# A nanobody against the sheet face of a histidine kinase

A phenylalanine lies on a β-strand of our target, a histidine kinase from Actinomycetes, with a tryptophan and several acidic side chains on the same face. Our binder is a 119-residue nanobody modelled against that surface.

Target sequence: MLTDRGLDAALSALSARCTVPVDVEVDLPARPAAAIEGIAYFTVSELLQNISKHSGARRASVDVWKVEGRLMLQVFDDGRGGADASAGSGLAGLGERLDAVDGILVVESPVGGPTVVTAELPWRG

Starting nanobody: QVQLVESGGGLVQAGGSLRLSCAASGSNFITYKAGWYRQAPGKQRELVATITLGGTTYYADSVKGRFTISRDNAKNTVYLQMNSLKPEDTAVYYCRHQVLEDGELGIYWGQGTQVTVSS

Predicted structure:
Amino acid sequence: MLTDRGLDAALSALSARCTVPVDVEVDLPARPAAAIEGIAYFTVSELLQNISKHSGARRASVDVWKVEGRLMLQVFDDGRGGADASAGSGLAGLGERLDAVDGILVVESPVGGPTVVTAELPWRG
Amino acid sequence: QVQLVESGGGLVQAGGSLRLSCAASGSNFITYKAGWYRQAPGKQRELVATITLGGTTYYADSVKGRFTISRDNAKNTVYLQMNSLKPEDTAVYYCRHQVLEDGELGIYWGQGTQVTVSS
């Protein structure tokens, strides 16, 4: 469970349930605030679901690290691309959720792929 | 298939410098993101530095200001310049490449190179 074992264990478990092989790399010196940890977990869960359902990807990766008081999270897939964070999309909703905690979501998804989604969250909630 | 060859490790006195290299070889690939990681005995592997295709870099707090990551795209090689080395930097250093190989994601790790910093 996330509260007992941290993001590495939790994201590895999420990734094991994905229909696409997922590499998970979590490189954190400590645990962020519990609320931020939960948002990071939810963010990856949503992104992996999108990959399973929509991307056509053969592989994905999840990287999590810390830079200067921020939690960094990146999900990469080799699918067809063309994902858009604009109106009515699940990515737009995710962006709004991150914005509510002073986080940022950046989506790079050219047509033909790849798709790279980067989230920045404050280390403290 | 992409293969990574690390070099440049060794024994050095505290305050010294080393430059690690990680050369990637294969056909029809581009490295989207590369990084250096290290693992000391009895510890978990930790991120040291990463660099993207566009040149954006990230560093662990423990090495910021002392280490510099760079890449030479023509040679498919990533470097880690390590200055002002400390005994705490002693570890096996691994390079990691995230590549697109004919449009498919590949994640590759080197076999590691030992860095030992003595006082």
């Amino acid at each position: 469970m996330l509260t007992d074992r941290g993001l590495d264990a939790a994201l590895s478990a999420l990734s094991a349930r994905c229909t696409v092989p997922v590499d998970v790399e979590v490189d954190l010196p400590a645990r962020p605030a519990a609320a931020i940890e939960g948002i990071a977990y939810f963010t990856v869960s949503e992104l992996l679901q999108n990959i399973s359902k929509h991307s056509g990807a053969r592989r994905a990766s999840v990287d999590v690290w810390k830079v200067e008081g921020r939690l960094m999270l990146q999900v990469f897939d080799d699918g067809r691309g063309g994902a858009d964070a604009s109106a009515g999309s699940g990515l737009a909703g995710l962006g709004e959720r991150l914005d509510a905690v002073d986080g940022i979501l950046v989506v790079e998804s050219p047509v033909g792929g790849p798709t790279v989604v980067t989230a920045e969250l404050p280390w403290r909630g | 298939q992409v293969q990574l060859v690390e070099s440049g490790g060794g024994l050095v006195q505290a305050g010294g410098s080393l430059r690690l290299s990680c050369a990637a070889s294969g056909s029809n690939f581009i490295t989207y993101k590369a990084g250096w990681y290290r693992q000391a005995p009895g510890k978990q592997r930790e991120l040291v530095a990463t660099i993207t295709l566009g040149g954006t870099t990230y560093y662990a707090d423990s090495v910021k200001g002392r280490f510099t990551i760079s890449r030479d795209n023509a040679k498919n090689t990533v470097y880690l310049q390590m200055n002002s080395l400390k005994p705490e930097d002693t570890a096996v250093y691994y390079c990691r490449h995230q590549v697109l190989e004919d449009g498919e994601l590949g994640i590759y790790w080197g076999q590691g190179t030992q860095v030992t910093v003595s006082s």

Every structure and outcome here is a computed prediction, untested by experiment. Numbering runs sequentially along each chain and follows no antibody scheme. Substitutions are always in the binder, and each step is compared with the baseline, the best design so far.

## The centre of the sheet

Problem: Step 1 combines K33Y, Y58V and L105E. Binder Lys33 forms a salt bridge with target Asp63 and a hydrogen bond with Gln74, while binder Tyr58 rests on target Trp65, Val67 and Met72. Binder Leu105 lies against target Arg59, Ala60, Phe76 and Asp78, with a backbone hydrogen bond to the last. Is this bad news for binding?

Solution: Yes, predicted binding suffers badly, and the baseline stays. No reliable pose emerges. A glutamate beside target Asp78 may be repelled, but any of the substitutions could be responsible.

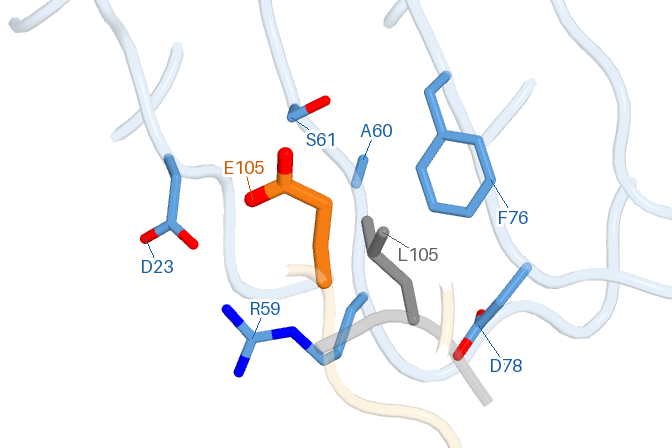
L105E beside target Arg59, Ala60, Phe76 and Asp78, with the old side chain gray, the new one orange and target residues blue. Dashes in these pictures mark polar contacts in a single prediction; only those that persist from model to model count as bonds in the text.

Problem: Step 2 tries N28D, K33F and Q98K. Binder Asn28 has no lasting contact, Lys33 holds target Asp63 and Gln74, and binder Gln98 hydrogen-bonds to target Ser61. Would you expect the hold to loosen?

Solution: No, the modelled hold tightens, and this becomes the baseline. Binder Lys98 keeps the bond to target Ser61 and takes over Asp63 and Gln74. Binder Phe33 only grazes target Asp63, Trp65 and Gln74, and binder Asp28 stays free. Binder Arg96 adds packing on target Glu25. The positive charge may be better placed at 98, though no substitution is tested alone.

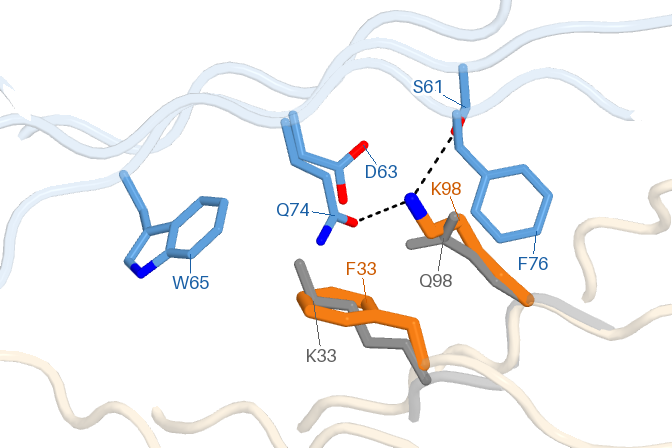
Q98K and K33F with target Ser61, Asp63, Trp65 and Gln74.

Problem: Step 3 pairs Y32W with K98L. Binder Tyr32 covers target Phe76 and Pro114, and binder Lys98 binds target Ser61, Asp63 and Gln74. If we can afford only variants that improve binding, does this qualify?

Solution: It does not; predicted binding falls sharply, with no dependable pose. Leucine can supply neither lysine's charge nor its side-chain hydrogen bonds, and tryptophan may also crowd the site.

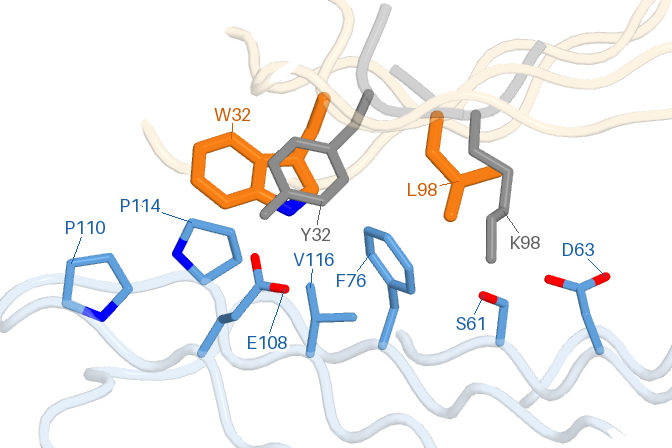
K98L and Y32W near target Ser61, Asp63, Phe76 and Pro114.

## The patch around target Phe76

Problem: Step 4 brings F33L, L100F and L105H. Binder Phe33 brushes target Asp63, Trp65 and Gln74. Binder Leu100 sits on target Phe76 and Pro114, and binder Leu105 on target Arg59, Ala60, Phe76 and Asp78. Should we expect a boost?

Solution: No, expect a steep decline. The model cannot place the binder with confidence. Rigid rings may fit around target Phe76 less well than the leucines do.

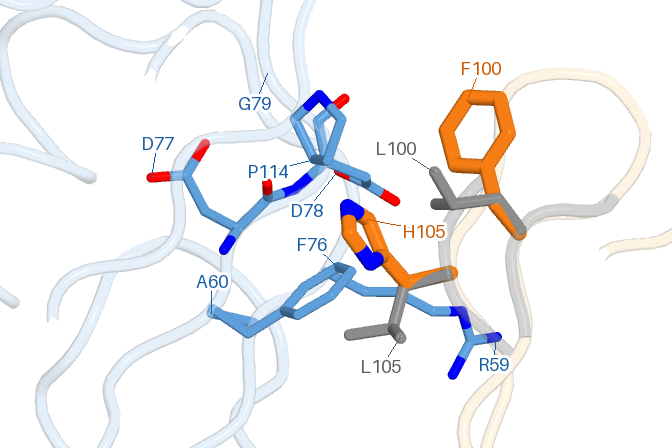
L105H and L100F, overlaid on the earlier pose, near target Phe76, Asp78 and Pro114.

Problem: Step 5 tests R96S and L100Y. Binder Arg96 forms salt bridges with target Asp23 and Asp63 and leans on Glu25, while binder Leu100 meets target Phe76 and Pro114. Is this a stronger binder than the baseline?

Solution: No, it is predicted to be weaker. Binder Tyr100 packs on target Phe76 and Asp78 and hydrogen-bonds to Arg58 and Asp78, but binder Ser96 holds nothing steadily. The pose shifts, breaking framework contacts with target Glu25 and Asp27 and bringing binder Glu46 near the like charge of target Glu68. The new bonds apparently cannot repay those losses.

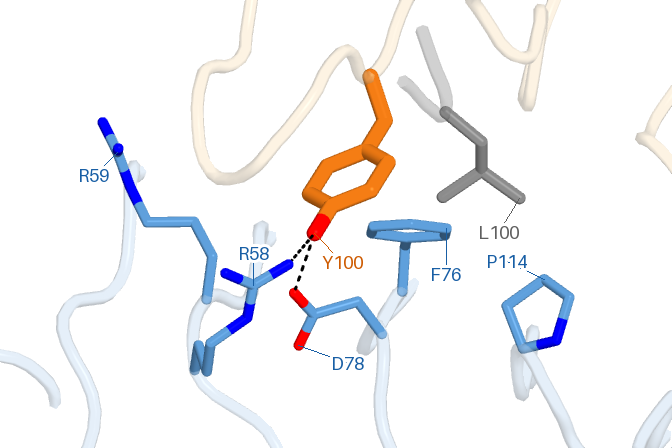
L100Y with target Arg58, Phe76, Asp78 and Pro114.

Problem: Step 6 makes Y32S, Y58S and L105Y. Binder Tyr32 and Leu105 both touch target Phe76, and binder Tyr58 covers target Trp65, Val67 and Met72. Does the variant enhance binding?

Solution: No, it greatly reduces predicted binding and leaves the pose uncertain. The serines remove aromatic surface from both ends of the interface, which could matter as much as the bulkier residue at 105.

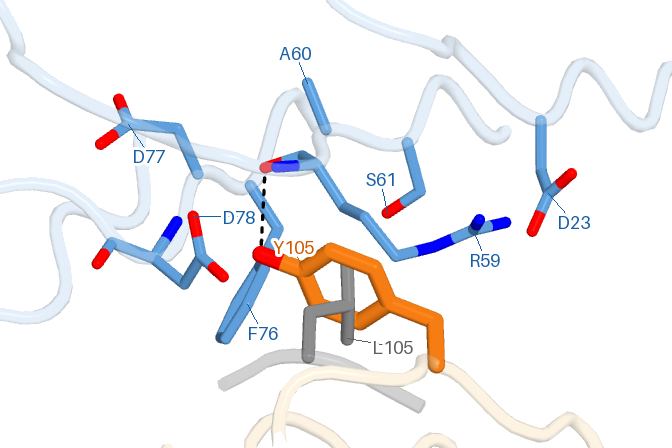
L105Y among target Arg59, Ala60, Phe76 and Asp78.

## The acidic strands and their hydrophobic neighbours

Problem: Step 7 joins Y58M and R96K. Binder Tyr58 spans target Trp65, Val67 and Met72, and binder Arg96 reaches target Asp23, Glu25 and Asp63. Is this pair bad news?

Solution: Yes, computed binding suffers heavily. Binder Met58 retains only target Met72, and binder Lys96 forms a salt bridge only with target Glu25. The pose moves, gaining some hydrogen bonds but losing framework contacts with target Glu25 and Asp27. Charge alone may be insufficient at 96, since arginine's broad tip can bridge carboxylates more readily than lysine's.

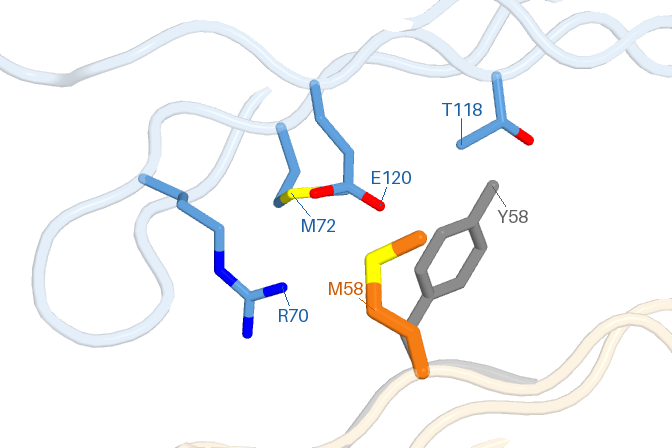
Y58M near target Arg70 and Met72, with the old binder overlaid on the new pose.

Problem: Step 8 tries Y58F and R96H. Again, binder Tyr58 lies on target Trp65, Val67 and Met72, and binder Arg96 pairs with target Asp23 and Asp63. Would you expect a looser hold?

Solution: Yes, the predicted hold loosens greatly, and no credible pose remains. Phenylalanine preserves the ring, so suspicion falls more on histidine, which is shorter than arginine and mostly uncharged.

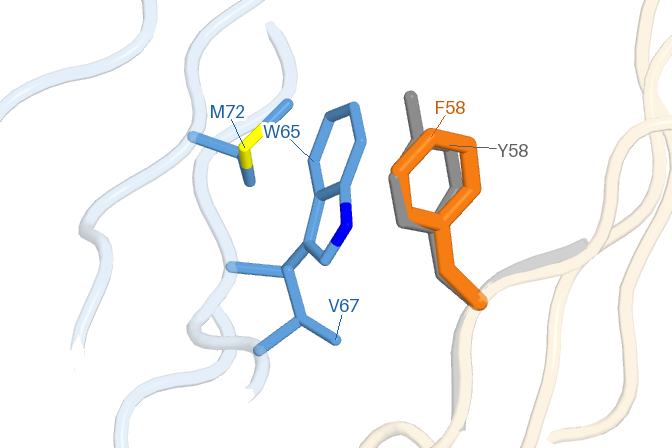
Y58F, overlaid on the earlier pose, beside target Trp65, Val67 and Met72.

Problem: Step 9 combines R96H with L100I. Binder Arg96 engages target Asp23, Glu25 and Asp63, and binder Leu100 touches target Phe76 and Pro114. Does this earn a place in a budget reserved for improvements?

Solution: It does not; modelled binding drops a long way, without a trustworthy pose. Isoleucine is a modest change, so the lost arginine is again the likelier cause.

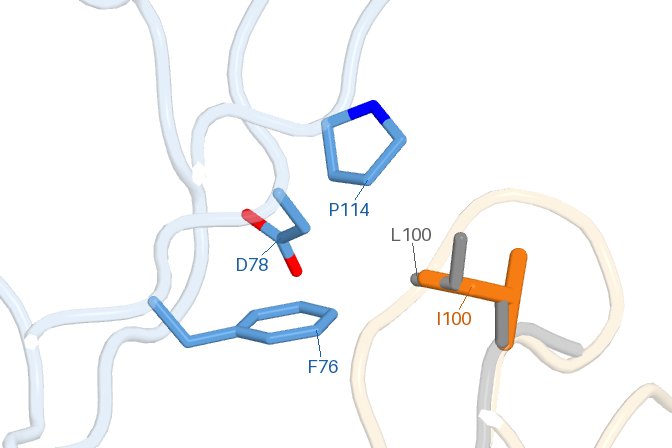
L100I, overlaid on the earlier pose, near target Phe76, Asp78 and Pro114.

## The rim of the interface

Problem: Step 10 brings Y32M, E104H and L105Y. Binder Tyr32 rests on target Phe76 and Pro114, and binder Glu104 packs and forms a salt bridge with target Arg58. Binder Leu105 nestles between target Arg59, Ala60, Phe76 and Asp78. Is a boost likely?

Solution: No, expect a large decline, with the pose unresolved. Disturbing both neighbours of target Phe76 may be the cause, though the salt-bridging glutamate is also gone.

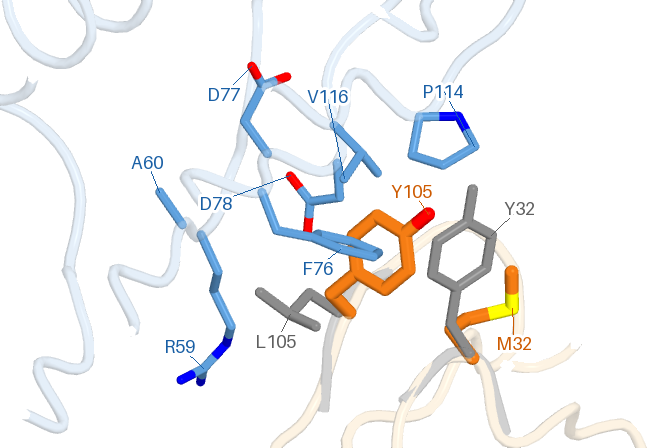
L105Y and Y32M, overlaid on the earlier pose, around target Phe76, Asp78 and Pro114.

Problem: Step 11 pairs L100I with E104A. Binder Leu100 contacts target Phe76 and Pro114, and binder Glu104 pairs with target Arg58. Is this variant stronger than the baseline?

Solution: Yes, it is predicted to be stronger, and both substitutions carry forward. Binder Ile100 keeps leucine's partners, Ala104 just skims target Arg58 and Asp78, and binder Ile107 gains packing on target Arg59. The salt bridge appears dispensable, perhaps because exposed ion pairs often contribute little. Neither substitution can take sole credit, but this strengthens the case against R96H in step 9.

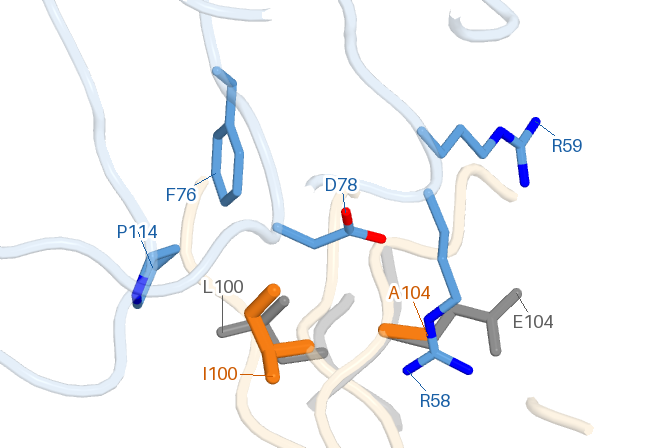
L100I and E104A with target Arg58, Phe76, Asp78 and Pro114.

Problem: Step 12 makes G54D and T57A in CDR2, where neither binder Gly54 nor Thr57 touches the target consistently. Does this enhance binding?

Solution: Yes, predicted binding improves, giving a new baseline. Neither new residue makes a lasting contact, so the contacts do not explain the gain.

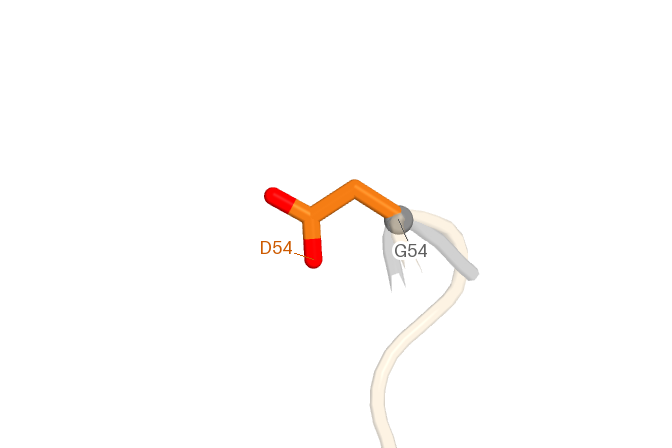
G54D, with no target residue near enough to draw.

## Around target Trp65

Problem: Step 13 tests F33H, Y59M and I107N. Binder Phe33 now packs on target Trp65 and Gln74, binder Tyr59 grazes target Lys66 and Val67, and binder Ile107 lies on target Asp23 and Arg59. Does this spell trouble?

Solution: Yes, predicted binding suffers severely, and the model finds no settled pose. More polar residues at 33 and 107 may weaken the packing there.

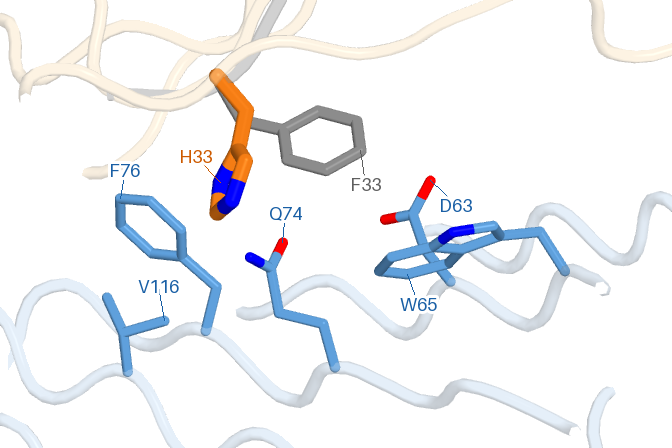
F33H, overlaid on the earlier pose, near target Asp63, Trp65 and Gln74.

Problem: Step 14 combines F33R, Y58W and Y59Q. Binder Phe33 and Tyr58 both rest on target Trp65, while binder Tyr59 lightly touches target Lys66 and Val67. Would you expect the grip to slacken?

Solution: Yes, the computed grip is far looser. Binder Arg33 forms salt bridges with target Glu25, Asp27 and Asp63 and packs on Trp65. However, binder Trp58 leaves the hydrophobic patch and only brushes target Pro29 and Lys66, and binder Gln59 has no steady partner. Binder Lys98 also loses its bond to target Gln74. Extra ion pairs seem unable to offset the lost fit.

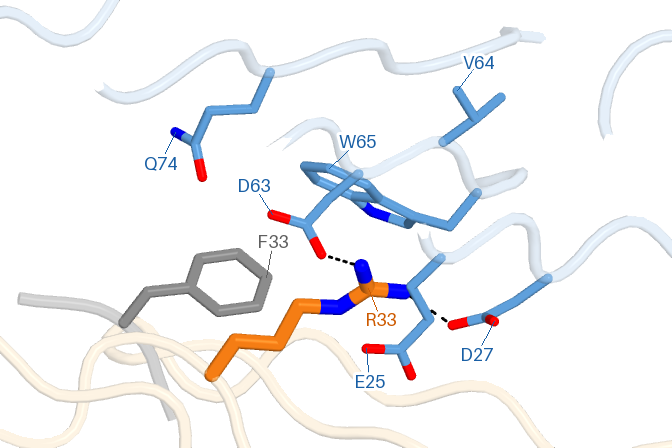
F33R among target Glu25, Asp27, Asp63 and Trp65.

## The loops beside target Phe76

Problem: Step 15 tries Y32L and L105Y. Binder Tyr32 covers target Phe76 and Pro114. Binder Leu105 packs on target Arg59, Ala60, Phe76 and Asp78, with backbone hydrogen bonds to Arg59 and Asp78. Does this qualify as an improvement worth paying for?

Solution: It does not; predicted binding plunges and no firm pose appears. Both replacements can pack against nonpolar surfaces, so shape probably matters here as well as hydrophobicity.

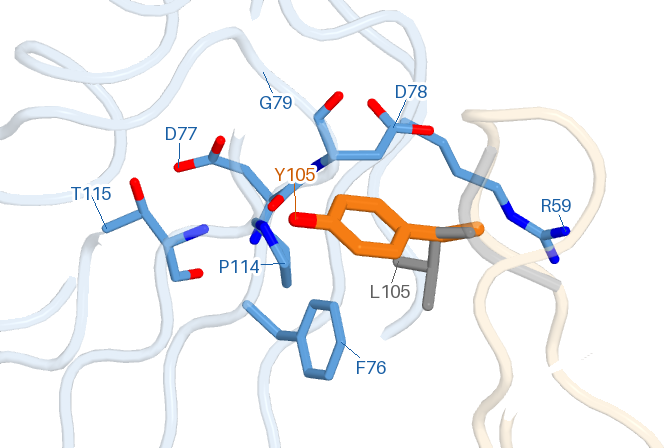
L105Y, overlaid on the earlier pose, near target Arg59, Phe76 and Asp78.

Problem: Step 16 makes L105S and I107T. Binder Leu105 fills the space by target Ala60 and Phe76, and binder Ile107 touches target Asp23 and Arg59. Should we expect a boost?

Solution: No, expect a deep decline, with no convincing pose. These smaller, polar side chains probably leave the surface poorly covered.

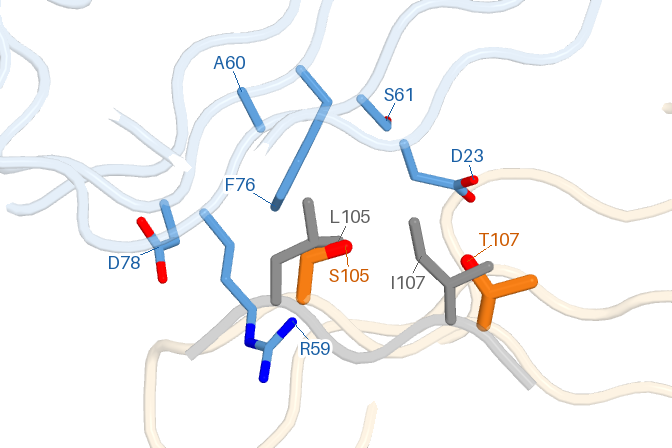
L105S and I107T with target Asp23, Arg59, Ala60 and Phe76.

## What this surface asks of a binder

The best design comes from step 12 and carries N28D, K33F, G54D, T57A, Q98K, L100I and E104A. Its interface is modelled with confidence, and it is predicted to bind far better than the start.

Final nanobody: QVQLVESGGGLVQAGGSLRLSCAASGSDFITYFAGWYRQAPGKQRELVATITLDGTAYYADSVKGRFTISRDNAKNTVYLQMNSLKPEDTAVYYCRHKVIEDGALGIYWGQGTQVTVSS

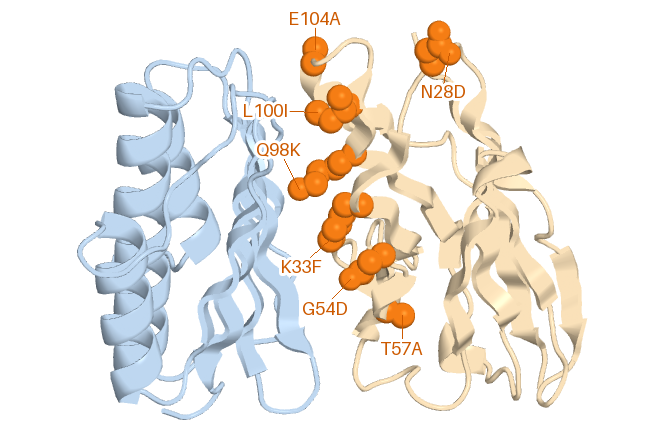
The final complex, with the target pale blue, the binder pale orange and the changed side chains as orange spheres.

The predictions favor positive charge at the acidic centre, with binder Arg96 and Lys98 both reaching target Asp63. They favor hydrophobic cover on either side: binder Tyr32, Ile100 and Leu105 around target Phe76, binder Ile107 on target Arg59, and binder Phe33 and Tyr58 on target Trp65. The framework completes the interface, with binder Tyr37, Arg45, Leu47 and Trp109 along target Glu25 and Asp27, and binder Asp61 and Lys64 paired with target Lys66 and Glu68.

Every variant that replaces binder Tyr32, Tyr58, Arg96 or Leu105 fares worse, though always alongside other substitutions, so individual blame remains an inference. The predictions favor keeping those residues, avoiding rings at 100, and never trading close packing for extra salt bridges. Binder position 104, by contrast, appears to need no more than alanine.